Side-chain changes in a minibinder against an archaeal 2-phospho-L-lactate guanylyltransferase

The starting design is a 65-residue minibinder that lays its second helix across an archaeal 2-phospho-L-lactate guanylyltransferase and pairs a short strand with one of the enzyme's own. All structures and binding outcomes described here are computed predictions, not measurements.

Target sequence: MVIAVIPFRPENPKTRLSCVLDQAEREKFALMMLRDVVEKTTLAGCSTILLSTEKYHVDGASTVVKELGLNEALNEFLSETDEPILIIMSDIPLVTLENIESILSVESDCAIVPGRGGGTNTIFIKEPSRFRVDFYGASFLDHMNIAKEAGLSVEVIDTFRMSTDIDEKEDLVEILLHGNGESRRYLESLGFTISVNKGRVGVHRDSHEEAL

Starting design: MDEKMFKKAYEIYKKDLPDLSDESIKKWAEGYVFRFILIKNMESVKYYAFDPLIVALYNALKKLE

Co-folded model of the target and the binder:
Amino acid sequence: MVIAVIPFRPENPKTRLSCVLDQAEREKFALMMLRDVVEKTTLAGCSTILLSTEKYHVDGASTVVKELGLNEALNEFLSETDEPILIIMSDIPLVTLENIESILSVESDCAIVPGRGGGTNTIFIKEPSRFRVDFYGASFLDHMNIAKEAGLSVEVIDTFRMSTDIDEKEDLVEILLHGNGESRRYLESLGFTISVNKGRVGVHRDSHEEAL
Amino acid sequence: MDEKMFKKAYEIYKKDLPDLSDESIKKWAEGYVFRFILIKNMESVKYYAFDPLIVALYNALKKLE
């Protein structure tokens, strides 16, 4: 049984989206993206745990509350668990079942999925006690070095969908073009549409004022 | 940053993801070149390019190394 661990901070998320979403909308949007990810870890047969800084409910996951920093909470969890762990970020709503299945099937001791900007969006670890996380800074490099120093074999699984973490207004285009889950439906319900300007596709929010 | 690799990655991302701004495509290209170089310099690391876009990036940069 693989345990999927999704770190999550419910309060005031995604502040770089403030130009197009108010705080309540950002909180709801973060939840919709989280639900899209939980759906896929559940379909892949994982036991899904939300590793939250505070009490929080999402269907399909049980919540573990740790009032610790990201690294400290995850490393504590890794030291306490004997089963294989999939650490997966909540803000990659484009993830597919096939993406997760390819990660879970690796022959290597672990798999690492890079983010688009030198970060790490997913780590699969067959023997959790042999690994530690460090998500500060250029975390992809750090995680590769941590695996090497621990003598663990690594497979890097590089996917467009899982490298697409949603953080800025422009990223919303990817949900509108490629998403099929709750995060896409939520954006559409708020009046987000795809726009074309000088041959480039962007996002526009109908009847939204930037000064929210 | 290897300028030839960056320009090639930029061209591939711009063609495949024309919906992104130039700043975003730059970020994507920089990130890919970074991890391509990093992985190439590490022993005993397997690499799996899941998508046709990532395959195209890998193959193009492989020719430049």

Binder residues Lys46 to Phe50 make backbone hydrogen bonds along target Val154 to Asp158. Nearby, binder Arg35 forms a salt bridge with target Asp158, and binder Leu38, Ile39, Met42 and Val45 cover a hydrophobic patch made of target Phe140, Leu141 and Met144. The start of the second helix faces an acidic region around target Glu170. Each design is compared with the parent sequence, the best so far, and only changes that improve on it are carried forward.

The first design has tyrosine in place of Phe34, which rests on target Gly118, and asparagine in place of Arg35, which contacts target Pro114, Gly115, Phe140 and Asp158. Its predicted affinity, set against the parent sequence, comes out far behind, with no reliable pose. Losing the salt bridge is a plausible cause, although the added hydroxyl may contribute.

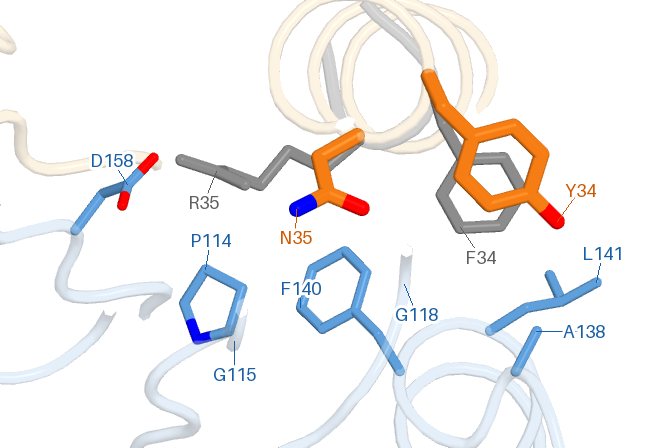
Tyr34 and Asn35 near target Gly118, Phe140 and Asp158, with old side chains gray, new ones orange and target residues blue. The close-ups each come from a single predicted structure, whose polar contacts are dashed; the text goes by what most predictions agree on, which may be fewer bonds.

Next come lysine in place of Glu23, which has no lasting contact, and histidine in place of Trp28, which lies against target Arg116, Phe160, Ser163 and Thr164. Predicted affinity increases, and both changes are kept. Lys23 forms a salt bridge with target Glu170, while His28 retains most of the ring contacts and hydrogen-bonds to target Glu174. Both appear to suit this acidic surface, but their contributions cannot be separated.

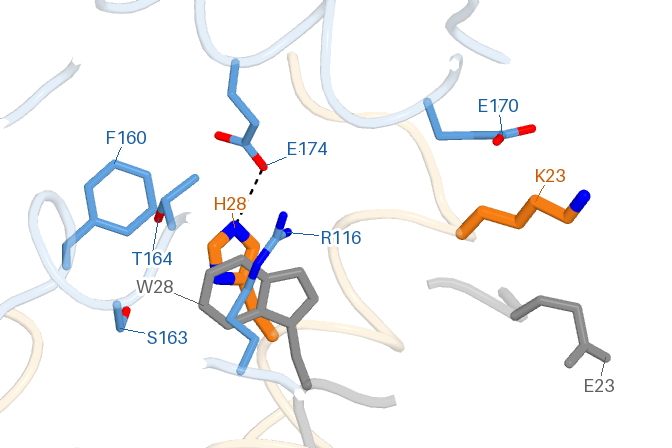
Lysine in place of Glu23 and histidine in place of Trp28, with target Arg116, Phe160, Glu170 and Glu174.

Alanine in place of Ser21, which now touches target Val201, is paired with glutamate in place of Leu53, which touches target Phe160. What this does to modelled binding is reduce it sharply, leaving no dependable placement. A charge beside an aromatic ring probably serves worse than leucine, though alanine may share the blame.

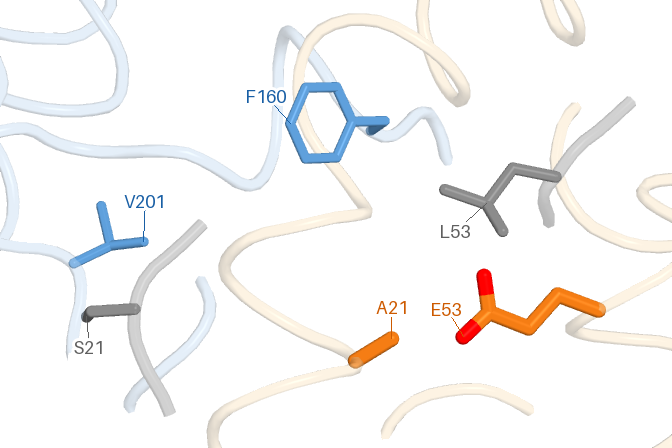
Ala21 and Glu53, laid onto the parent's pose beside target Val201 and Phe160.

Another design puts glutamate in place of Tyr13, which grazes target Phe160, and glutamine in place of Lys27, which lies against target Arg116 and bridges target Glu168 and Asp171. For this pair, predicted binding is much lower and the pose is uncertain. The cost could lie in exchanging an aromatic residue for a charge, so the lysine's salt bridges are not shown to be essential.

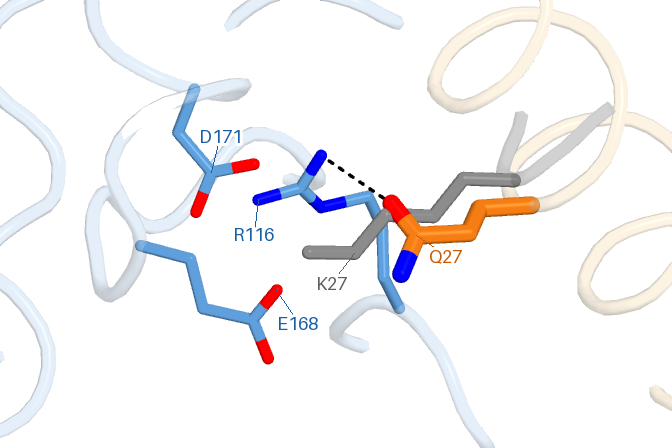
Glutamine in place of Lys27, near target Arg116, Glu168 and Asp171.

Proline in place of Ser21 alters only the loop residue next to target Val201. With this change, the complex is expected to form more readily, and proline joins the parent sequence. Its ring reaches both Val173 and Val201 of the target. The gain probably comes from this nonpolar contact, perhaps helped by a stiffer loop.

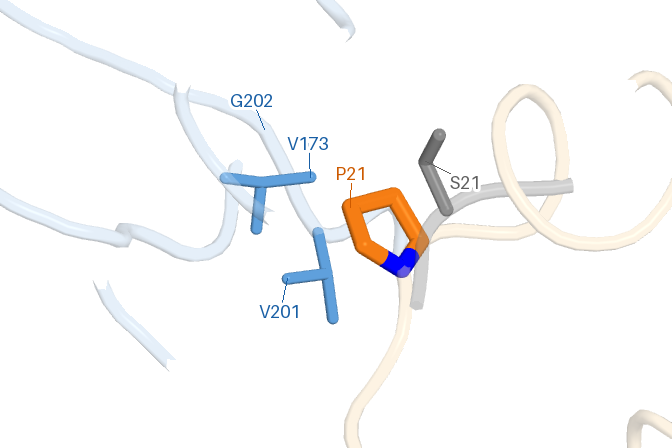
Proline in place of Ser21, with target Val173, Val201 and Gly202.

Valine in place of Pro21, against those two target valines, comes with histidine in place of Tyr32, at the fringe of target Asp158. The substitutions greatly reduce predicted affinity, and no clear pose emerges. The loop may need proline's constraint, or Tyr32 may matter more than its faint contact suggests.

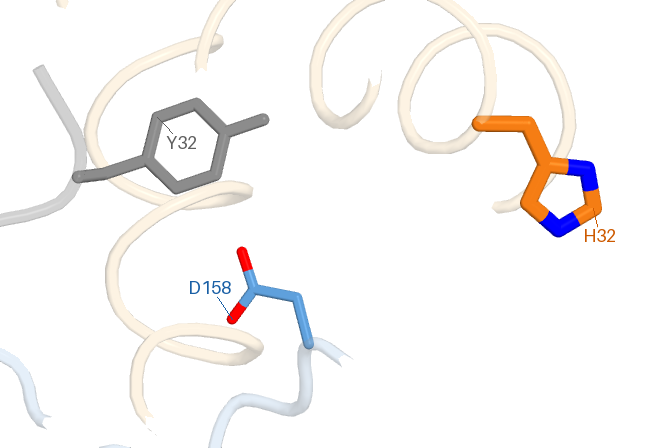
Histidine in place of Tyr32, laid onto the parent's pose near target Asp158.

The same two contacts are then altered with tryptophan in place of Pro21 and arginine in place of Tyr32. Computed affinity comes out far behind that of the parent sequence, without a settled pose. Tryptophan may be too bulky, and any attraction between arginine and target Asp158 seems insufficient to rescue the design.

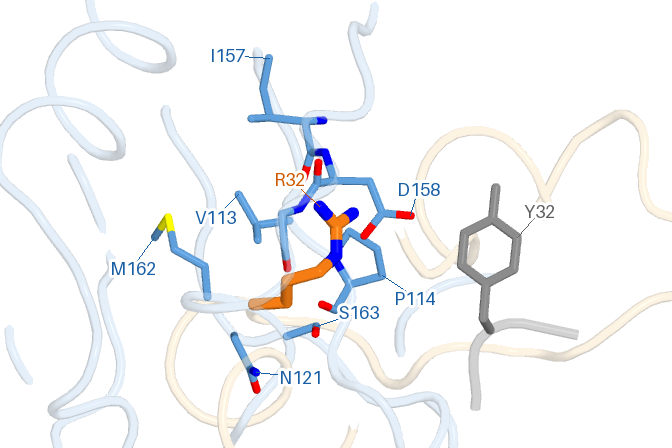
Arginine in place of Tyr32, laid onto the parent's pose among target Pro114, Asp158, Met162 and Ser163.

Aspartate in place of Lys27, the partner of target Glu168 and Asp171, accompanies asparagine in place of Ile54, which covers target Asp158, Thr159 and Phe160. Predicted affinity decreases greatly. Asp27 holds no steady contact, while Asn54 bonds to the backbone of target Asp158 but leaves Phe160. Binder Tyr48 also loses its backbone bond to target Asp158, suggesting that a polar residue at 54 may unsettle the strand pairing.

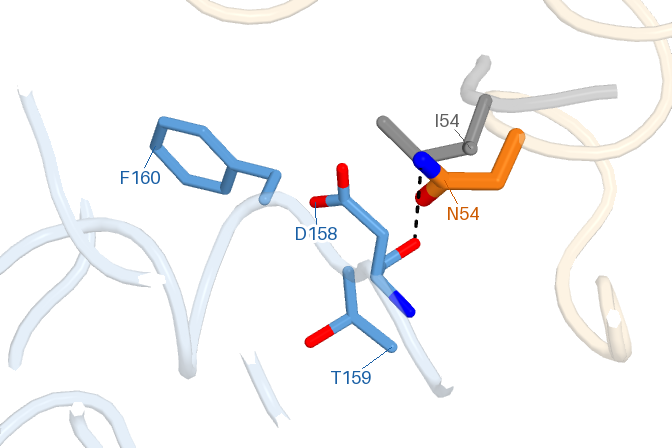
Asparagine in place of Ile54, with target Asp158, Thr159 and Phe160.

Isoleucine in place of Gly31 adds a side chain where the second helix just brushes target Arg116. Its effect on modelled binding is a severe reduction, with no trustworthy pose. The helix probably passes too close to the target loop to admit a branched residue.

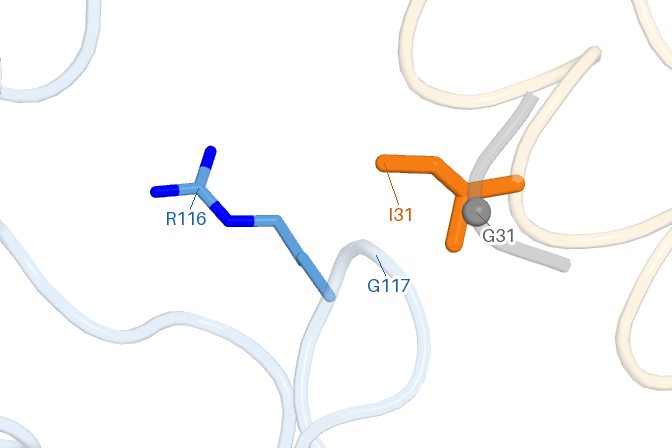
Isoleucine in place of Gly31, beside target Arg116 and Gly117.

The next design has phenylalanine in place of Pro21, on target Val173 and Val201, and asparagine in place of Tyr47, which lies over target Val156 and hydrogen-bonds to target Asp158. Predicted binding is far lower, and the binder cannot be placed with confidence. Either crowding at the loop or the loss of the tyrosine's contacts could be responsible.

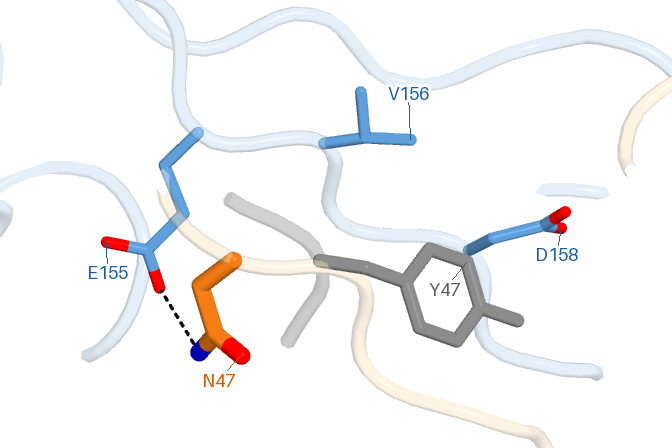
Asparagine in place of Tyr47, with target Glu155, Val156 and Asp158.

Valine in place of Ile39 shortens a side chain that meets target Phe140. The complex is expected to form about as readily, so the parent sequence stands. Val39 touches target Phe140 and Val156, and apparently covers the patch adequately with one carbon fewer.

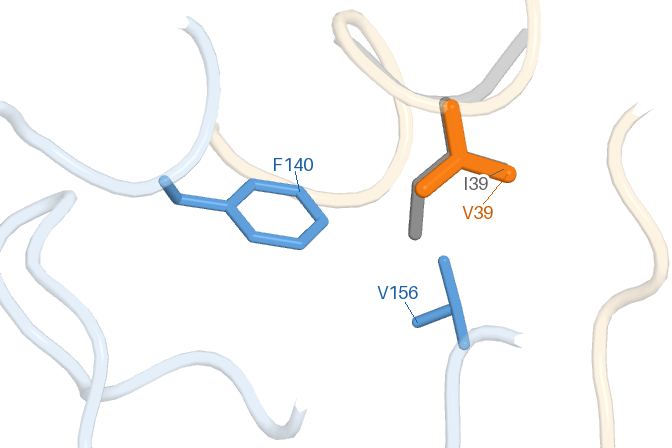
Valine in place of Ile39, with target Phe140 and Val156.

Leucine in place of Asp19, which contacts target Leu177, is combined with methionine in place of Lys46, which lies beside target Glu155 and pairs through its backbone with target Val156. The substitutions strongly reduce predicted affinity and give no reliable pose. Lysine's charge may help near the glutamate, or aspartate may shape the binder loop, but the contacts do not settle this.

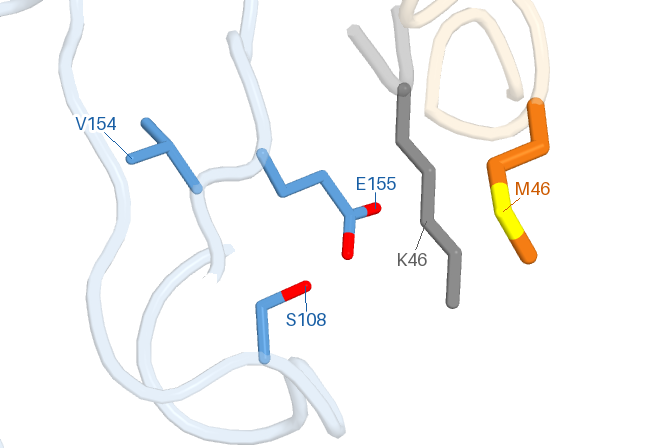
Methionine in place of Lys46, laid onto the parent's pose near target Ser108, Val154 and Glu155.

Arginine in place of Met42 changes a residue resting on target Met144. Predicted affinity, set against the parent sequence, comes out about even, and methionine stays. Arg42 keeps that contact and adds a hydrogen bond to target Asn145. Its long aliphatic stem probably stands in for methionine.

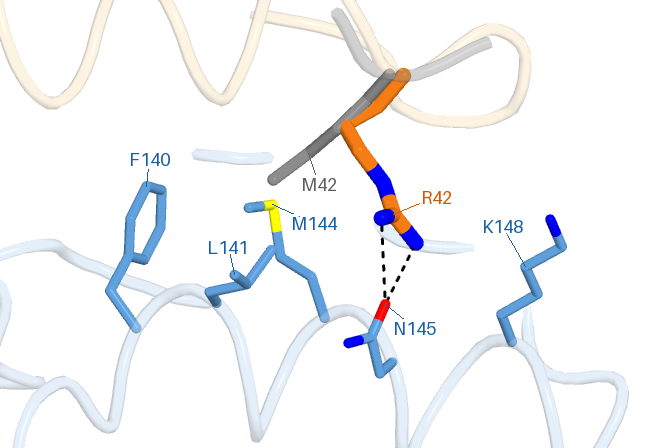
Arginine in place of Met42, near target Met144, Asn145 and Lys148.

Isoleucine in place of Lys27, which bridges target Glu168 and Asp171, comes with threonine in place of Gly31, close to target Arg116. Computed affinity decreases steeply. Both new residues touch that arginine and Thr31 bonds to the backbone of target Gly117, but the salt bridges disappear and binder His28 loses packing against target Thr164 and Glu174. As with isoleucine at 31, added bulk may displace the helix.

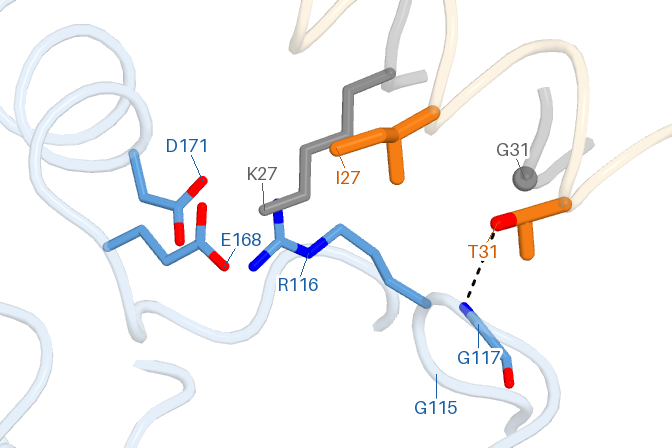
Ile27 and Thr31, with target Arg116, Gly117, Glu168 and Asp171.

Threonine in place of Ile39 and alanine in place of Val45 alter the contacts with target Phe140 and Met144, respectively. What they do to predicted binding is reduce it greatly, and no firm pose remains. Since the similarly sized valine is tolerated at 39, the likely causes are threonine's polarity, lost packing at 45, or both.

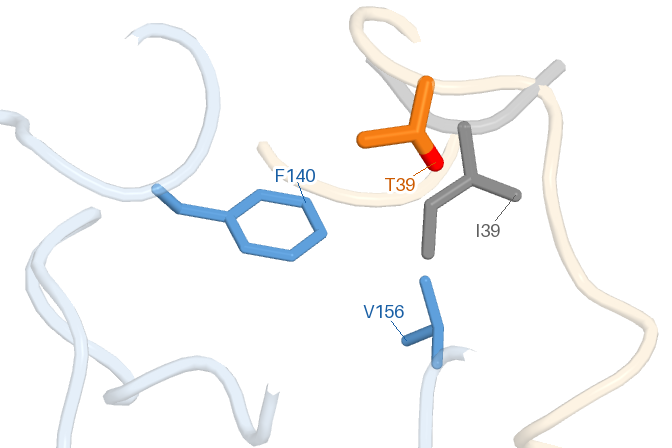
Threonine in place of Ile39, laid onto the parent's pose beside target Phe140 and Val156.

Valine in place of Tyr48, which lies along target Glu155 and Ile157, is joined by leucine in place of Phe50, which meets target Asn99, Ser102 and Thr159. For this design, predicted binding is higher, and both changes are kept. Val48 preserves the strand pairing, while Leu50 reaches target Ile157 and restores a backbone bond to target Asp158 seen in the starting design. Binder Lys46 gains a salt bridge with target Glu155. Together, the smaller side chains may let the strand seat more closely.

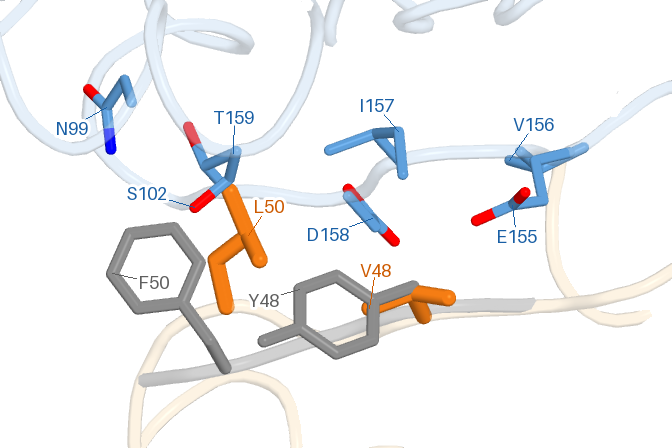
Val48 and Leu50, with target Ser102 and Glu155 through Thr159.

Tyrosine in place of Ser24, which skims target Arg116, Glu170 and Glu174, is paired with isoleucine in place of Asp51, which hydrogen-bonds to the backbone of target Phe160. The complex is expected to form far less readily, and its geometry is uncertain. Isoleucine's side chain cannot make that bond, and tyrosine may crowd its neighbours.

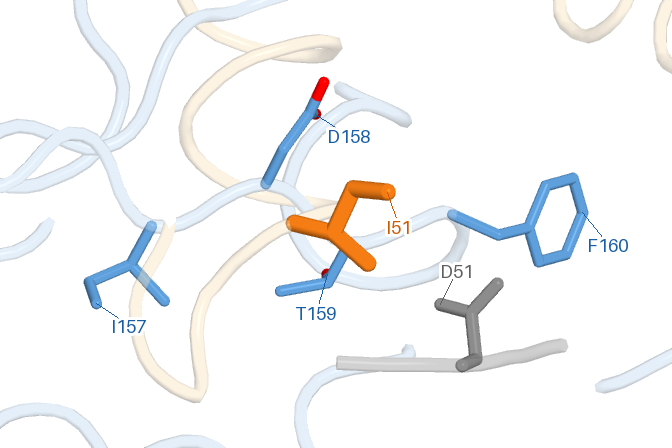
Isoleucine in place of Asp51, laid onto the parent's pose along target Ile157 to Phe160.

Aspartate in place of Lys27, still bridging target Glu168 and Asp171, now returns with leucine in place of Ile54, over target Asp158 to Phe160. The substitutions are about neutral for predicted affinity and are not kept. Asp27 only grazes target Arg116, binder Lys23 loses its bridge to target Glu170, and Leu54 stays against target Asp158 and Thr159. Lys27 thus seems dispensable, which points to Asn54 in the earlier loss, although the parent sequences differ.

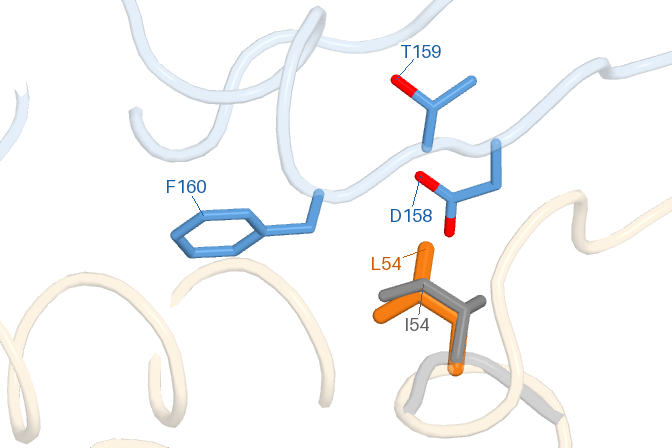
Leucine in place of Ile54, with target Asp158, Thr159 and Phe160.

The best design overall carries Pro21, Lys23, His28, Val48 and Leu50. It has a confidently modelled interface and is predicted to bind far better than the starting design.

Final design: MDEKMFKKAYEIYKKDLPDLPDKSIKKHAEGYVFRFILIKNMESVKYVALDPLIVALYNALKKLE

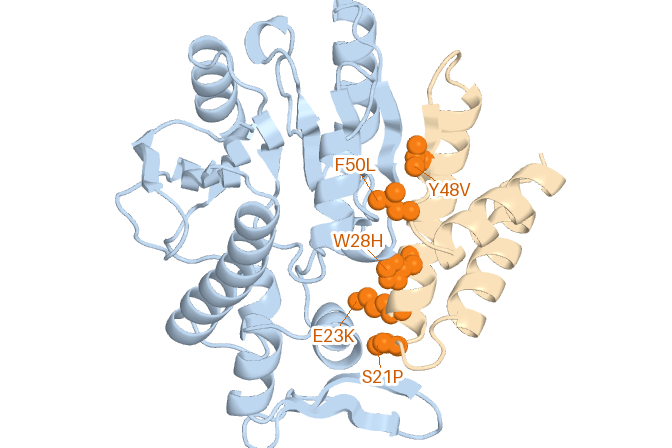
The final complex, with the target pale blue, the binder pale orange and side chains that differ from the start as orange spheres.

The predictions favor a binder whose strand pairs with target Val156 to Asp158, with compact hydrophobic residues at binder positions 48 and 50. They favor keeping binder Arg35 and Tyr47 on target Asp158 and binder Asp51 on the backbone of target Phe160, although none of these is changed alone. Nonpolar side chains suit binder positions 39 and 45, over target Phe140 and Met144, and positions 53 and 54, around target Phe160, while position 42 also accepts arginine.

At the other end of the interface, the predictions favor proline at 21 against the target's valines, and lysine at 23 together with histidine at 28 facing its glutamates. The charge at 27 appears to matter less. They argue against branched residues in place of Gly31 and, less directly, against short polar or acidic side chains on the hydrophobic patches.